# Nanobody substitutions against ferrous iron transport protein A

Target, ferrous iron transport protein A from a Flavobacteriales bacterium: MKRLSELQVGEKAFVESIQDEFVEQQLLEMGVTPGQLIELERKSPFSDPIAVVVSNLLISIRLSDADNIIVKTQND

Starting nanobody (VHH, 124 residues): QVQLQESGGGLEQAGDSLRLSCAASGLTYRIPAMGWFRQAPGKEREFVAYINLRDGSTYYTNSVKGRFTISRDNAKNTVYLQMNSLKPEDTAVYYCARGVLTLDGGISEDWGYWGQGTQVTVSS

Predicted complex (target, then binder):
Amino acid sequence: MKRLSELQVGEKAFVESIQDEFVEQQLLEMGVTPGQLIELERKSPFSDPIAVVVSNLLISIRLSDADNIIVKTQND
Amino acid sequence: QVQLQESGGGLEQAGDSLRLSCAASGLTYRIPAMGWFRQAPGKEREFVAYINLRDGSTYYTNSVKGRFTISRDNAKNTVYLQMNSLKPEDTAVYYCARGVLTLDGGISEDWGYWGQGTQVTVSS
Repeated sequence: MKRLSELQVGEKAFVESIQDEFVEQQLLEMGVTPGQLIELERKSPFSDPIAVVVSNLLISIRLSDADNIIVKTQND
Repeated sequence: QVQLQESGGGLEQAGDSLRLSCAASGLTYRIPAMGWFRQAPGKEREFVAYINLRDGSTYYTNSVKGRFTISRDNAKNTVYLQMNSLKPEDTAVYYCARGVLTLDGGISEDWGYWGQGTQVTVSS
């Protein structure tokens, strides 16, 4: 398993858990929950924030928040 | 892969009008906002206008208010910049970019994949 911050551009993974109550609540309010497919769409030139696609949304997430999102890649 | 394609640039006289288009393709998600930026020779890229595609609200830099209008056609994933009363200082390469949601539900103008730009030249 990896942290969301460790994905490469274009890599897809399933959300396994969210290890911060604030991040979890914000994502839940957008309809983003464990089990959903998430894709790293882009990293900024300085690698923070990142942009991800999940639940038909494009969401910008700072690396500090992405570190709290655990994902399972197909190679896990 | 998302692609943004600008079009509609050209050579115009001061006082004339021109409409730019930005078509988005390759999307597997909804774009929450789209915007126009411009870069004149020797200057930094600057914000011109954007539209929030979720609620339709628009925002403009002061130098174009009342002259430029941004609009959208959601069915075509396209935004337009109508530029009226053109001035020589509007001469620039115009770039399209897309915005991104933030965790707090706001809109960020994520400058990820920019279009190639379209040249607008306004002569006096």

The site spanned the target's strands around Glu41, Arg42 and Leu58 to Ser60, nearby loops, and a helix carrying Leu27. The nanobody met it with CDR1 and CDR3. Numbering is sequential along each chain, with no antibody scheme applied.

All structures and binding effects here were computed estimates and would need confirming by experiment. Each design was built on, and compared with, the best one so far, called the working design. Substitutions are always in the nanobody.

## p.Tyr29Arg/p.Tyr113Phe

In CDR1, Tyr29 hydrogen-bonded to the target's Glu41 and packed against Val53, Asn56 and Leu58; in CDR3, Tyr113 grazed Arg42. The predicted outcome was a strongly destabilized complex. No reliable pose emerged. Losing the Tyr29 ring may have mattered, but the two substitutions could not be separated.

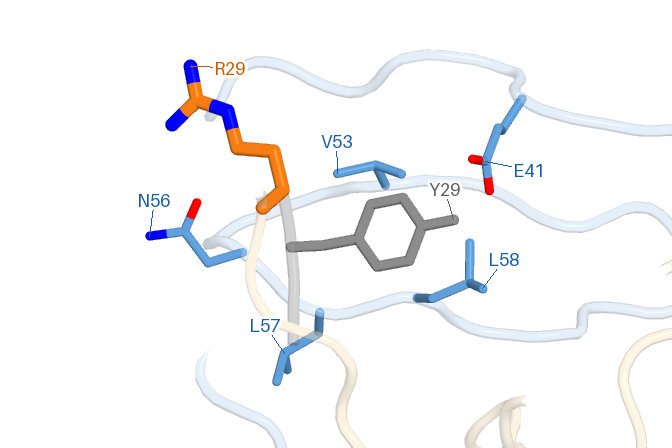
The p.Tyr29Arg site, with the old side chain gray, the new one orange, and target residues including Glu41, Val53 and Leu58 blue. Dashes in these pictures mark polar contacts in a single prediction; the text follows the consensus of the predictions, so the two can differ.

## p.Thr28Ile

Thr28 of CDR1 brushed the target's Val53 and Asn56. Frankly, the mutant looked like a step backward in predicted binding. Isoleucine only skimmed Asn56, so the extra hydrophobic bulk apparently found little to bury against. The nanobody's Trp111 gained packing on the target's Arg42, Ser44 and Pro49, without a net benefit.

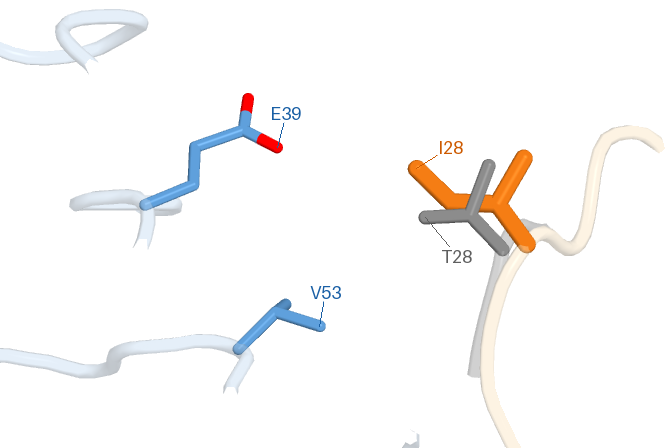
The p.Thr28Ile site with target Glu39 and Val53.

## p.Asp104Thr

Asp104 of CDR3 lightly touched Gln26 on the target's helix. The modelled interaction gained strength over the working design. Threonine made only glancing contact with Phe22 and Gln26, so the gain may have come from removing a negative charge near an acidic target. This became the working design.

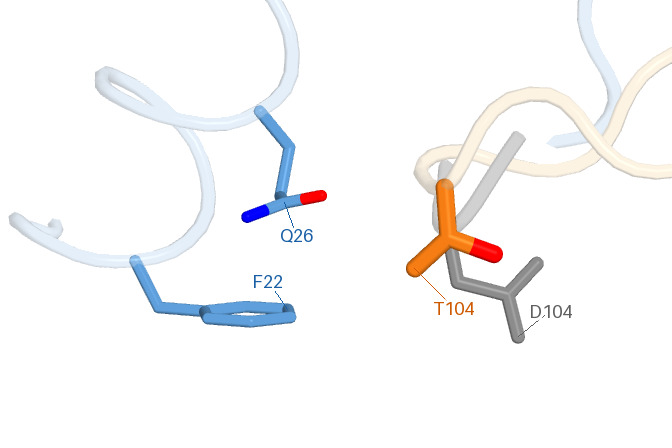
The p.Asp104Thr site with target Phe22 and Gln26.

## p.Thr102Phe/p.Asp110Ile

In CDR3, Thr102 grazed the target's Met30, Ile59 and Ser60. Asp110, initially salt-bridged to the target's Arg42, now only brushed Arg42 and Pro49. Introducing the pair gave an improvement in predicted binding.

Phe102 packed on Pro49, Ser60 and Arg62, and Ile110 on Arg42, Ser44, Pro49, Ile50 and Ala51. Larger nonpolar side chains probably covered this surface better, including the aliphatic stems of the arginines, though neither was tested alone.

Elsewhere, the nanobody's Pro32, Val100 and Leu103 gained packing on the target's Leu58, Ala51 and Ile59, respectively. Leu101 lost its packing on Leu57 and its backbone hydrogen bond to Leu58, and Leu103 left Asp65. Both substitutions were carried forward with p.Asp104Thr.

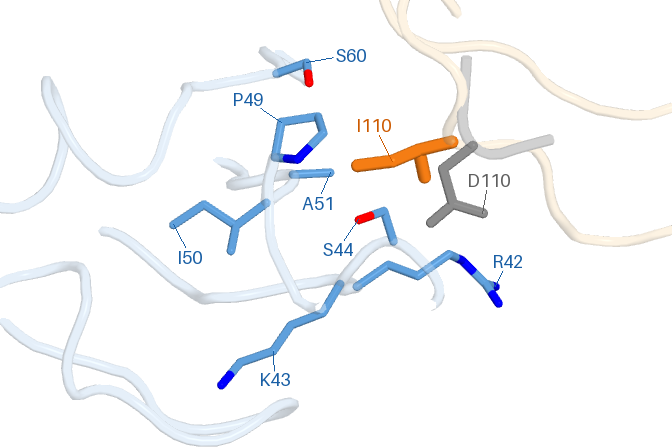
The p.Asp110Ile site with target Arg42, Ser44, Pro49 and Ala51, the old binder overlaid on the new pose.

## p.Phe102Tyr

Phe102 lay against the target's Pro49, Ser60 and Arg62. The computed outcome was a much less stable complex. Tyrosine kept that packing and added a hydrogen bond to Arg62, while the nanobody's Tyr113 gained packing on Glu41. The contacts did not explain the decline.

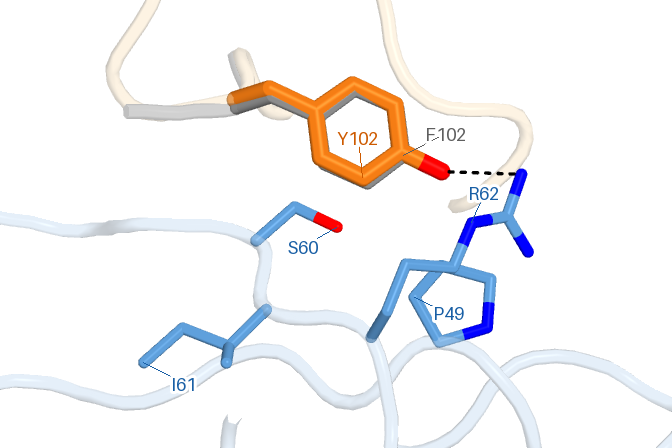
The p.Phe102Tyr site with target Pro49, Ser60 and Arg62.

## p.Arg30Asp

Arg30 of CDR1 shared a backbone hydrogen bond with the target's Asn56. In the prediction, this mutant looked like a long step backward. Its pose was uncertain. Aspartate can make the same backbone bond, so the charge reversal near an acidic target, or altered loop shape, was a likelier cause.

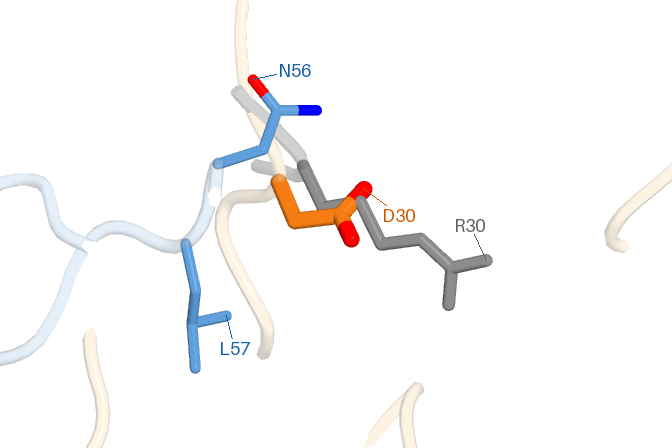
The p.Arg30Asp site with target Asn56 and Leu57.

## p.Tyr29Arg/p.Tyr113Met

In the working design, Tyr29 packed on the target's Val53 and Leu58, and Tyr113 hydrogen-bonded to Glu41. The modelled interaction lost a great deal of strength. The nanobody could not be placed with confidence. Methionine lacks the hydroxyl for that bond, and arginine probably suited the nonpolar patch poorly.

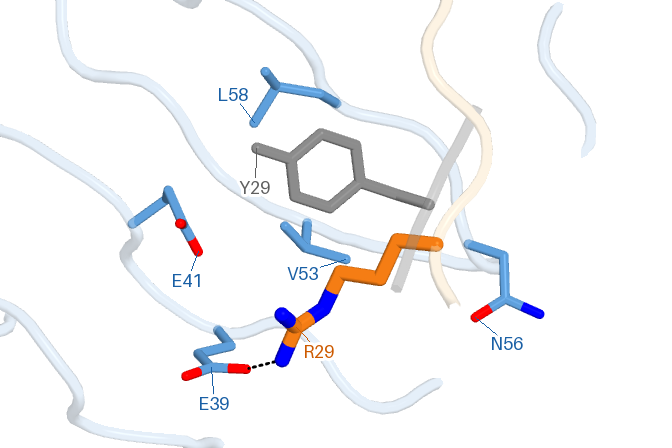
The p.Tyr29Arg site with target Glu39, Glu41, Val53 and Leu58.

## p.Tyr29Arg/p.Tyr113Glu

This design again replaced the tyrosine on the target's Val53 and Leu58 and the one bonded to Glu41. Introducing the pair brought a steep decline in predicted binding. No dependable pose resulted. Glutamate may have repelled Glu41, although p.Tyr29Arg had fared badly with every partner.

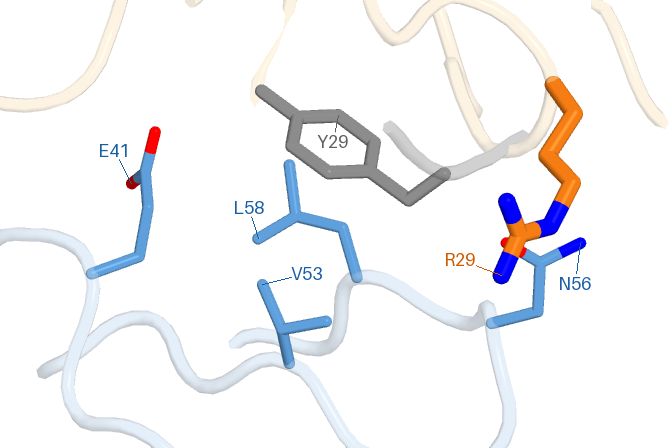
The p.Tyr29Arg site with target Glu41, Val53 and Leu58, the variant overlaid on the earlier pose.

## p.Gly99Ser

Gly99, near the base of CDR3, just reached the target's Leu58. The expected outcome was severe destabilization of the complex. The binding mode was unresolved. The loop may have needed glycine's backbone freedom, or lacked room for even a small side chain.

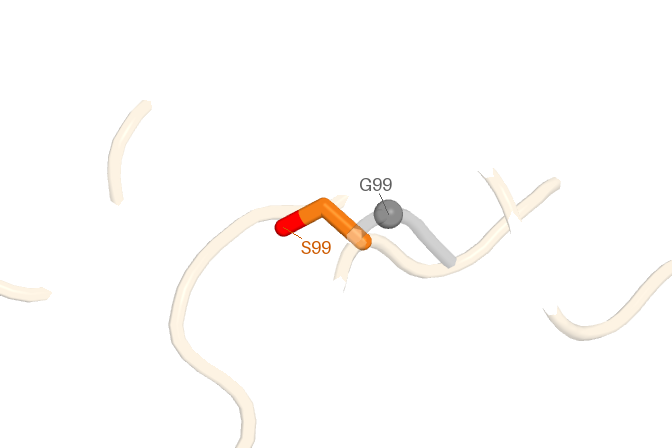
The p.Gly99Ser site, with no target residue close enough to draw.

## p.Glu109Phe

Glu109 of CDR3 rested against the target's Pro49. The mutant looked like a major setback in modelled binding. With no trustworthy pose, the cause was unclear; a bulky ring may have disturbed the loop beside the nanobody's Ile110.

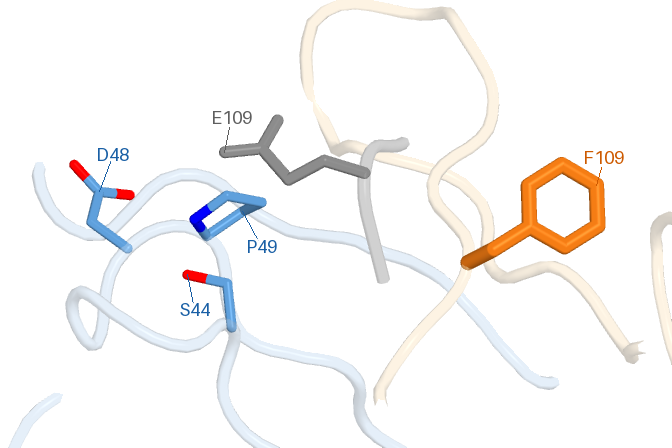
The p.Glu109Phe site with target Ser44, Asp48 and Pro49, the variant overlaid on the earlier pose.

## p.Arg98Lys/p.Ile110Arg

Arg98 of CDR3 formed a salt bridge with the target's Glu41 and packed on Leu58, despite lying near the like-charged Arg42. Ile110 covered Arg42, Ser44 and Pro49 to Ala51. The predicted interaction was far weaker than the working design's. No clear pose formed. Lysine kept the charge but changed its geometry, while arginine at 110 may have repelled Arg42.

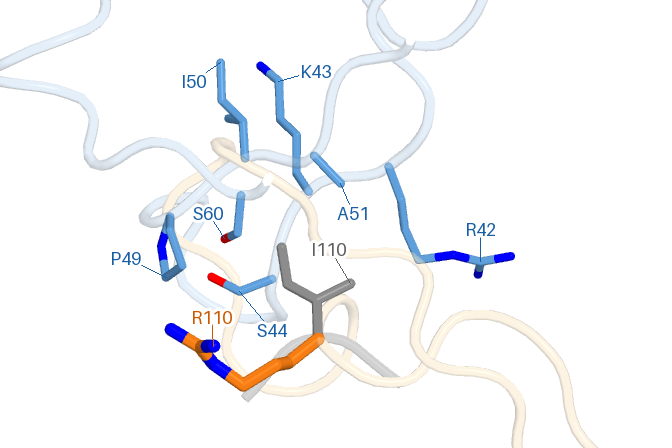
The p.Ile110Arg site with target Arg42, Ser44, Pro49 and Ala51, the variant overlaid on the earlier pose.

## p.Tyr29Ile/p.Tyr113Trp

Tyr29 sat on the target's Val53 and Leu58, and Tyr113 bonded to Glu41. Introducing these substitutions gave a sharp drop in computed binding. The pose was again unreliable. Keeping 29 hydrophobic and 113 aromatic was not enough, suggesting that tyrosine's shape or hydroxyl mattered at one or both.

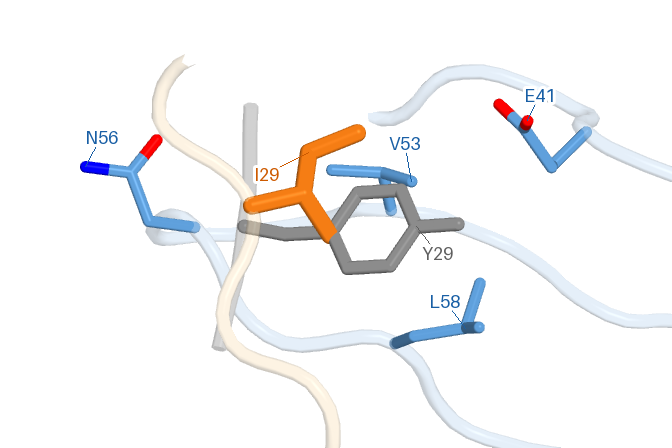
The p.Tyr29Ile site with target Glu41, Val53 and Leu58.

## p.Phe102Pro/p.Leu103Ile

Phe102 packed on the target's Pro49, Ser60 and Arg62, and Leu103 on Gln26, Leu27 and Ile59. The modelled outcome was a greatly destabilized complex.

Proline merely grazed Met30 and Ser60. Ile103 packed on Gln26, Ile59 and Ile61 and made a backbone hydrogen bond to Ser60, while the nanobody's Leu101 regained its backbone bond to Leu58 and packed on Ile59. However, the nanobody's Arg30 and Ser108 lost their bonds to Asn56 and Ser60, respectively, and Val100 left Ala51. Losing the ring and reshaping the loop probably outweighed the gains.

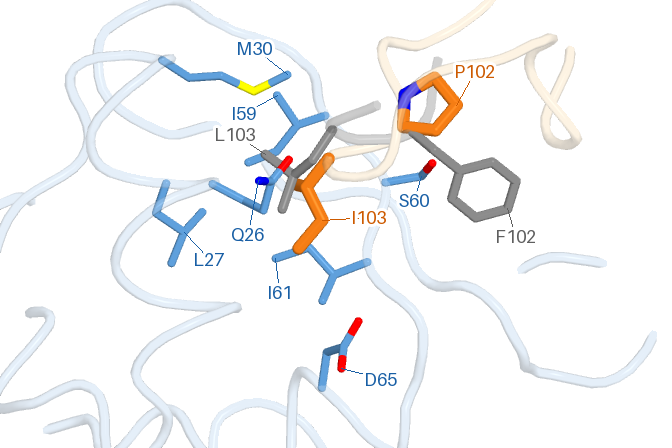
The p.Phe102Pro/p.Leu103Ile sites with target Gln26, Leu27, Met30, Ile59 and Ser60.

## p.Phe102Ser/p.Gly112Asn

Phe102 covered the target's Pro49, Ser60 and Arg62, while Gly112 of CDR3 skimmed Arg42. This mutant looked like a large step backward in predicted affinity. It had no convincing pose. Serine could hardly replace the ring's packing, and asparagine may also have constrained the loop.

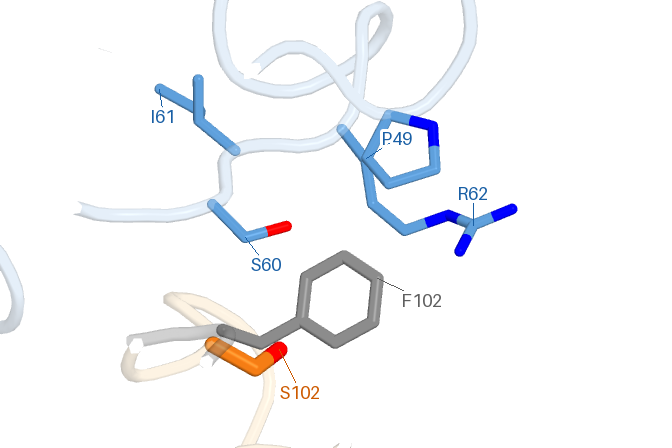
The p.Phe102Ser site with target Pro49, Ser60 and Arg62.

## p.Arg98Ser/p.Leu103Phe

Arg98 paired with the target's Glu41 and leaned on Leu58; Leu103 lay against Gln26, Leu27 and Ile59. The computed interaction lost strength against the working design. Ser98 made no persistent contact. Phe103 kept leucine's partners and added Val23, Ile61, Asp65 and a backbone hydrogen bond to Ser60. The lost salt bridge plausibly outweighed this, but neither effect was isolated.

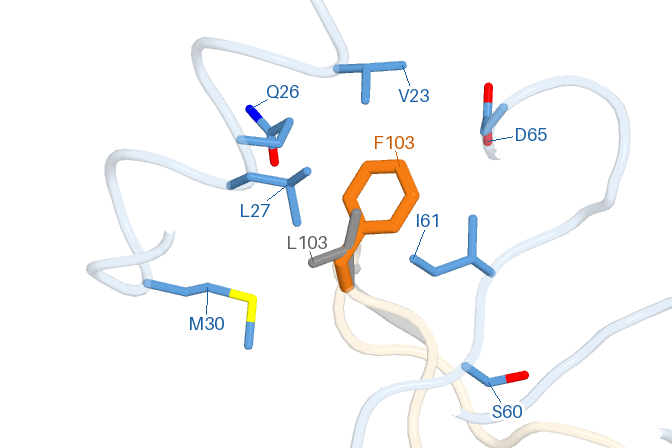
The p.Leu103Phe site with target Val23, Gln26, Leu27, Ile61 and Asp65.

## p.Thr28Leu/p.Tyr29Leu

Thr28 brushed the target's Asn56, and Tyr29 packed on Val53 and Leu58. Introducing both leucines produced a large decline in expected binding. No credible pose remained. Leucine may have been a poor match for the flat ring, and a hydrophobic residue at 28 had already been unfavorable.

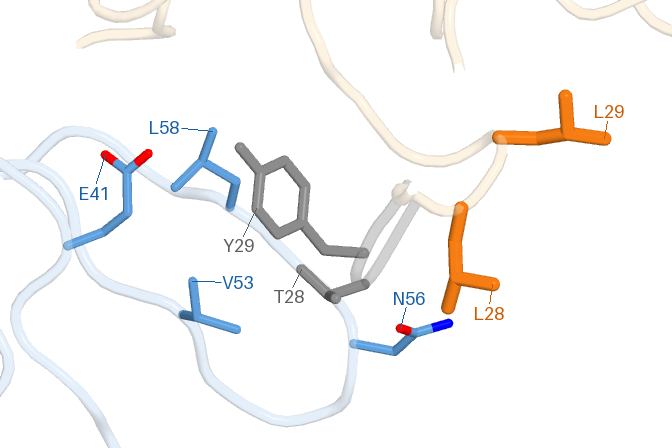
The p.Thr28Leu/p.Tyr29Leu sites with target Val53, Asn56 and Leu58, the variant overlaid on the earlier pose.

## p.Leu101Phe/p.Leu103Val

Leu101 of CDR3 shared a backbone hydrogen bond with the target's Ser60, and Leu103 packed on Gln26, Leu27 and Ile59. The predicted outcome was a far less stable complex. The pose shifted: Phe101 only grazed Ser60, Val103 took over the backbone bond without leucine's packing, and Val100 lost the target's Ala51. Valine may have been too short to reach the helix, or phenylalanine too bulky.

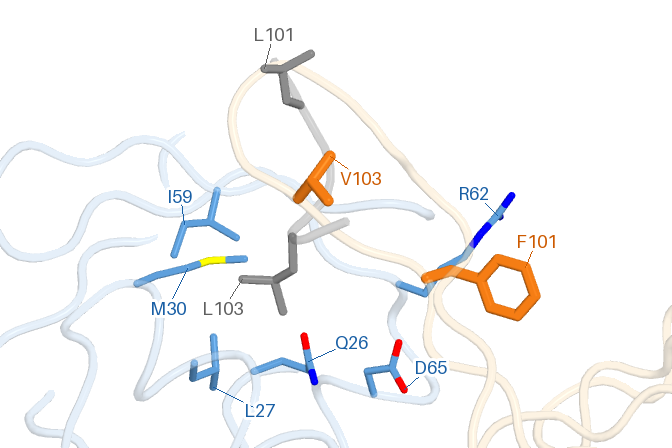
The p.Leu101Phe/p.Leu103Val sites with target Gln26, Leu27, Met30 and Ile59.

## p.Ile110Phe/p.Tyr113Phe

Ile110 fitted among the target's Arg42, Ser44 and Pro49 to Ala51, and Tyr113 bonded to Glu41. As modelled, the mutant looked like a substantial step backward. Its placement was uncertain. A ring at 110 may have been too large, and Phe113 lacked the bonding hydroxyl.

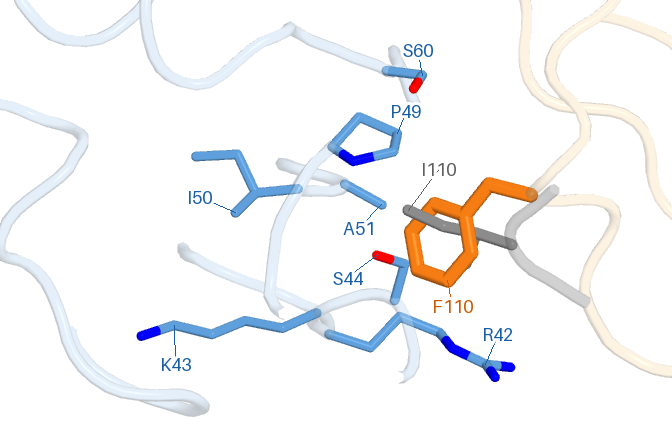
The p.Ile110Phe site with target Arg42, Ser44, Pro49 and Ala51.

## p.Tyr29His/p.Val100Ile

Tyr29 packed on the target's Val53 and Leu58, and Val100 of CDR3 on Ala51 and Leu58 to Ser60. The predicted interaction fell far below the working design's strength. No well-defined pose was found. Histidine may have been too polar, or isoleucine's extra carbon may have crowded the strands.

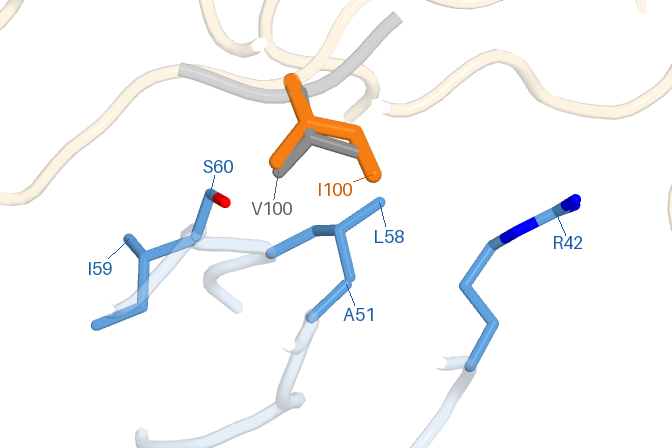
The p.Val100Ile site with target Ala51, Leu58, Ile59 and Ser60.

## The final design and the target's preferences

The best design overall was p.Thr102Phe/p.Asp104Thr/p.Asp110Ile. Its predicted binding was far better than the starting nanobody's, and its interface was modelled with moderate confidence.

Final sequence: QVQLQESGGGLEQAGDSLRLSCAASGLTYRIPAMGWFRQAPGKEREFVAYINLRDGSTYYTNSVKGRFTISRDNAKNTVYLQMNSLKPEDTAVYYCARGVLFLTGGISEIWGYWGQGTQVTVSS

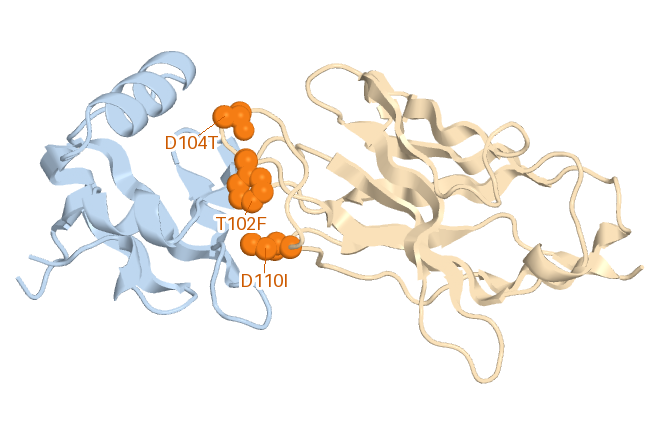
The final complex, with the target pale blue, the nanobody pale orange, and side chains that differ from the start as orange spheres.

The predictions favored a CDR3 that laid well-fitted nonpolar side chains across the target: Val100 on Ala51 and Leu58 to Ser60, Phe102 on Pro49 and Arg62, Leu103 between the helix and Ile59, and Ile110 between Arg42 and Pro49. Polar anchors complemented these, with the nanobody's Arg98 and Tyr113 engaging the target's Glu41, and Ser108 and the Leu101 backbone engaging Ser60. In CDR1, Tyr29 and Pro32 covered the target's Leu58, and Arg30 held Asn56 through its backbone. Every design that replaced Tyr29 fared much worse, though each carried a second substitution.

Single substitutions favored neutral threonine over aspartate at nanobody position 104, and argued against isoleucine at 28, aspartate at 30, serine at 99, tyrosine at 102 and phenylalanine at 109. Paired substitutions suggested, less firmly, avoiding arginine or an aromatic ring at 110 and small residues at 98 or 102. Added bulk or an extra hydrogen bond did not in itself improve predicted binding.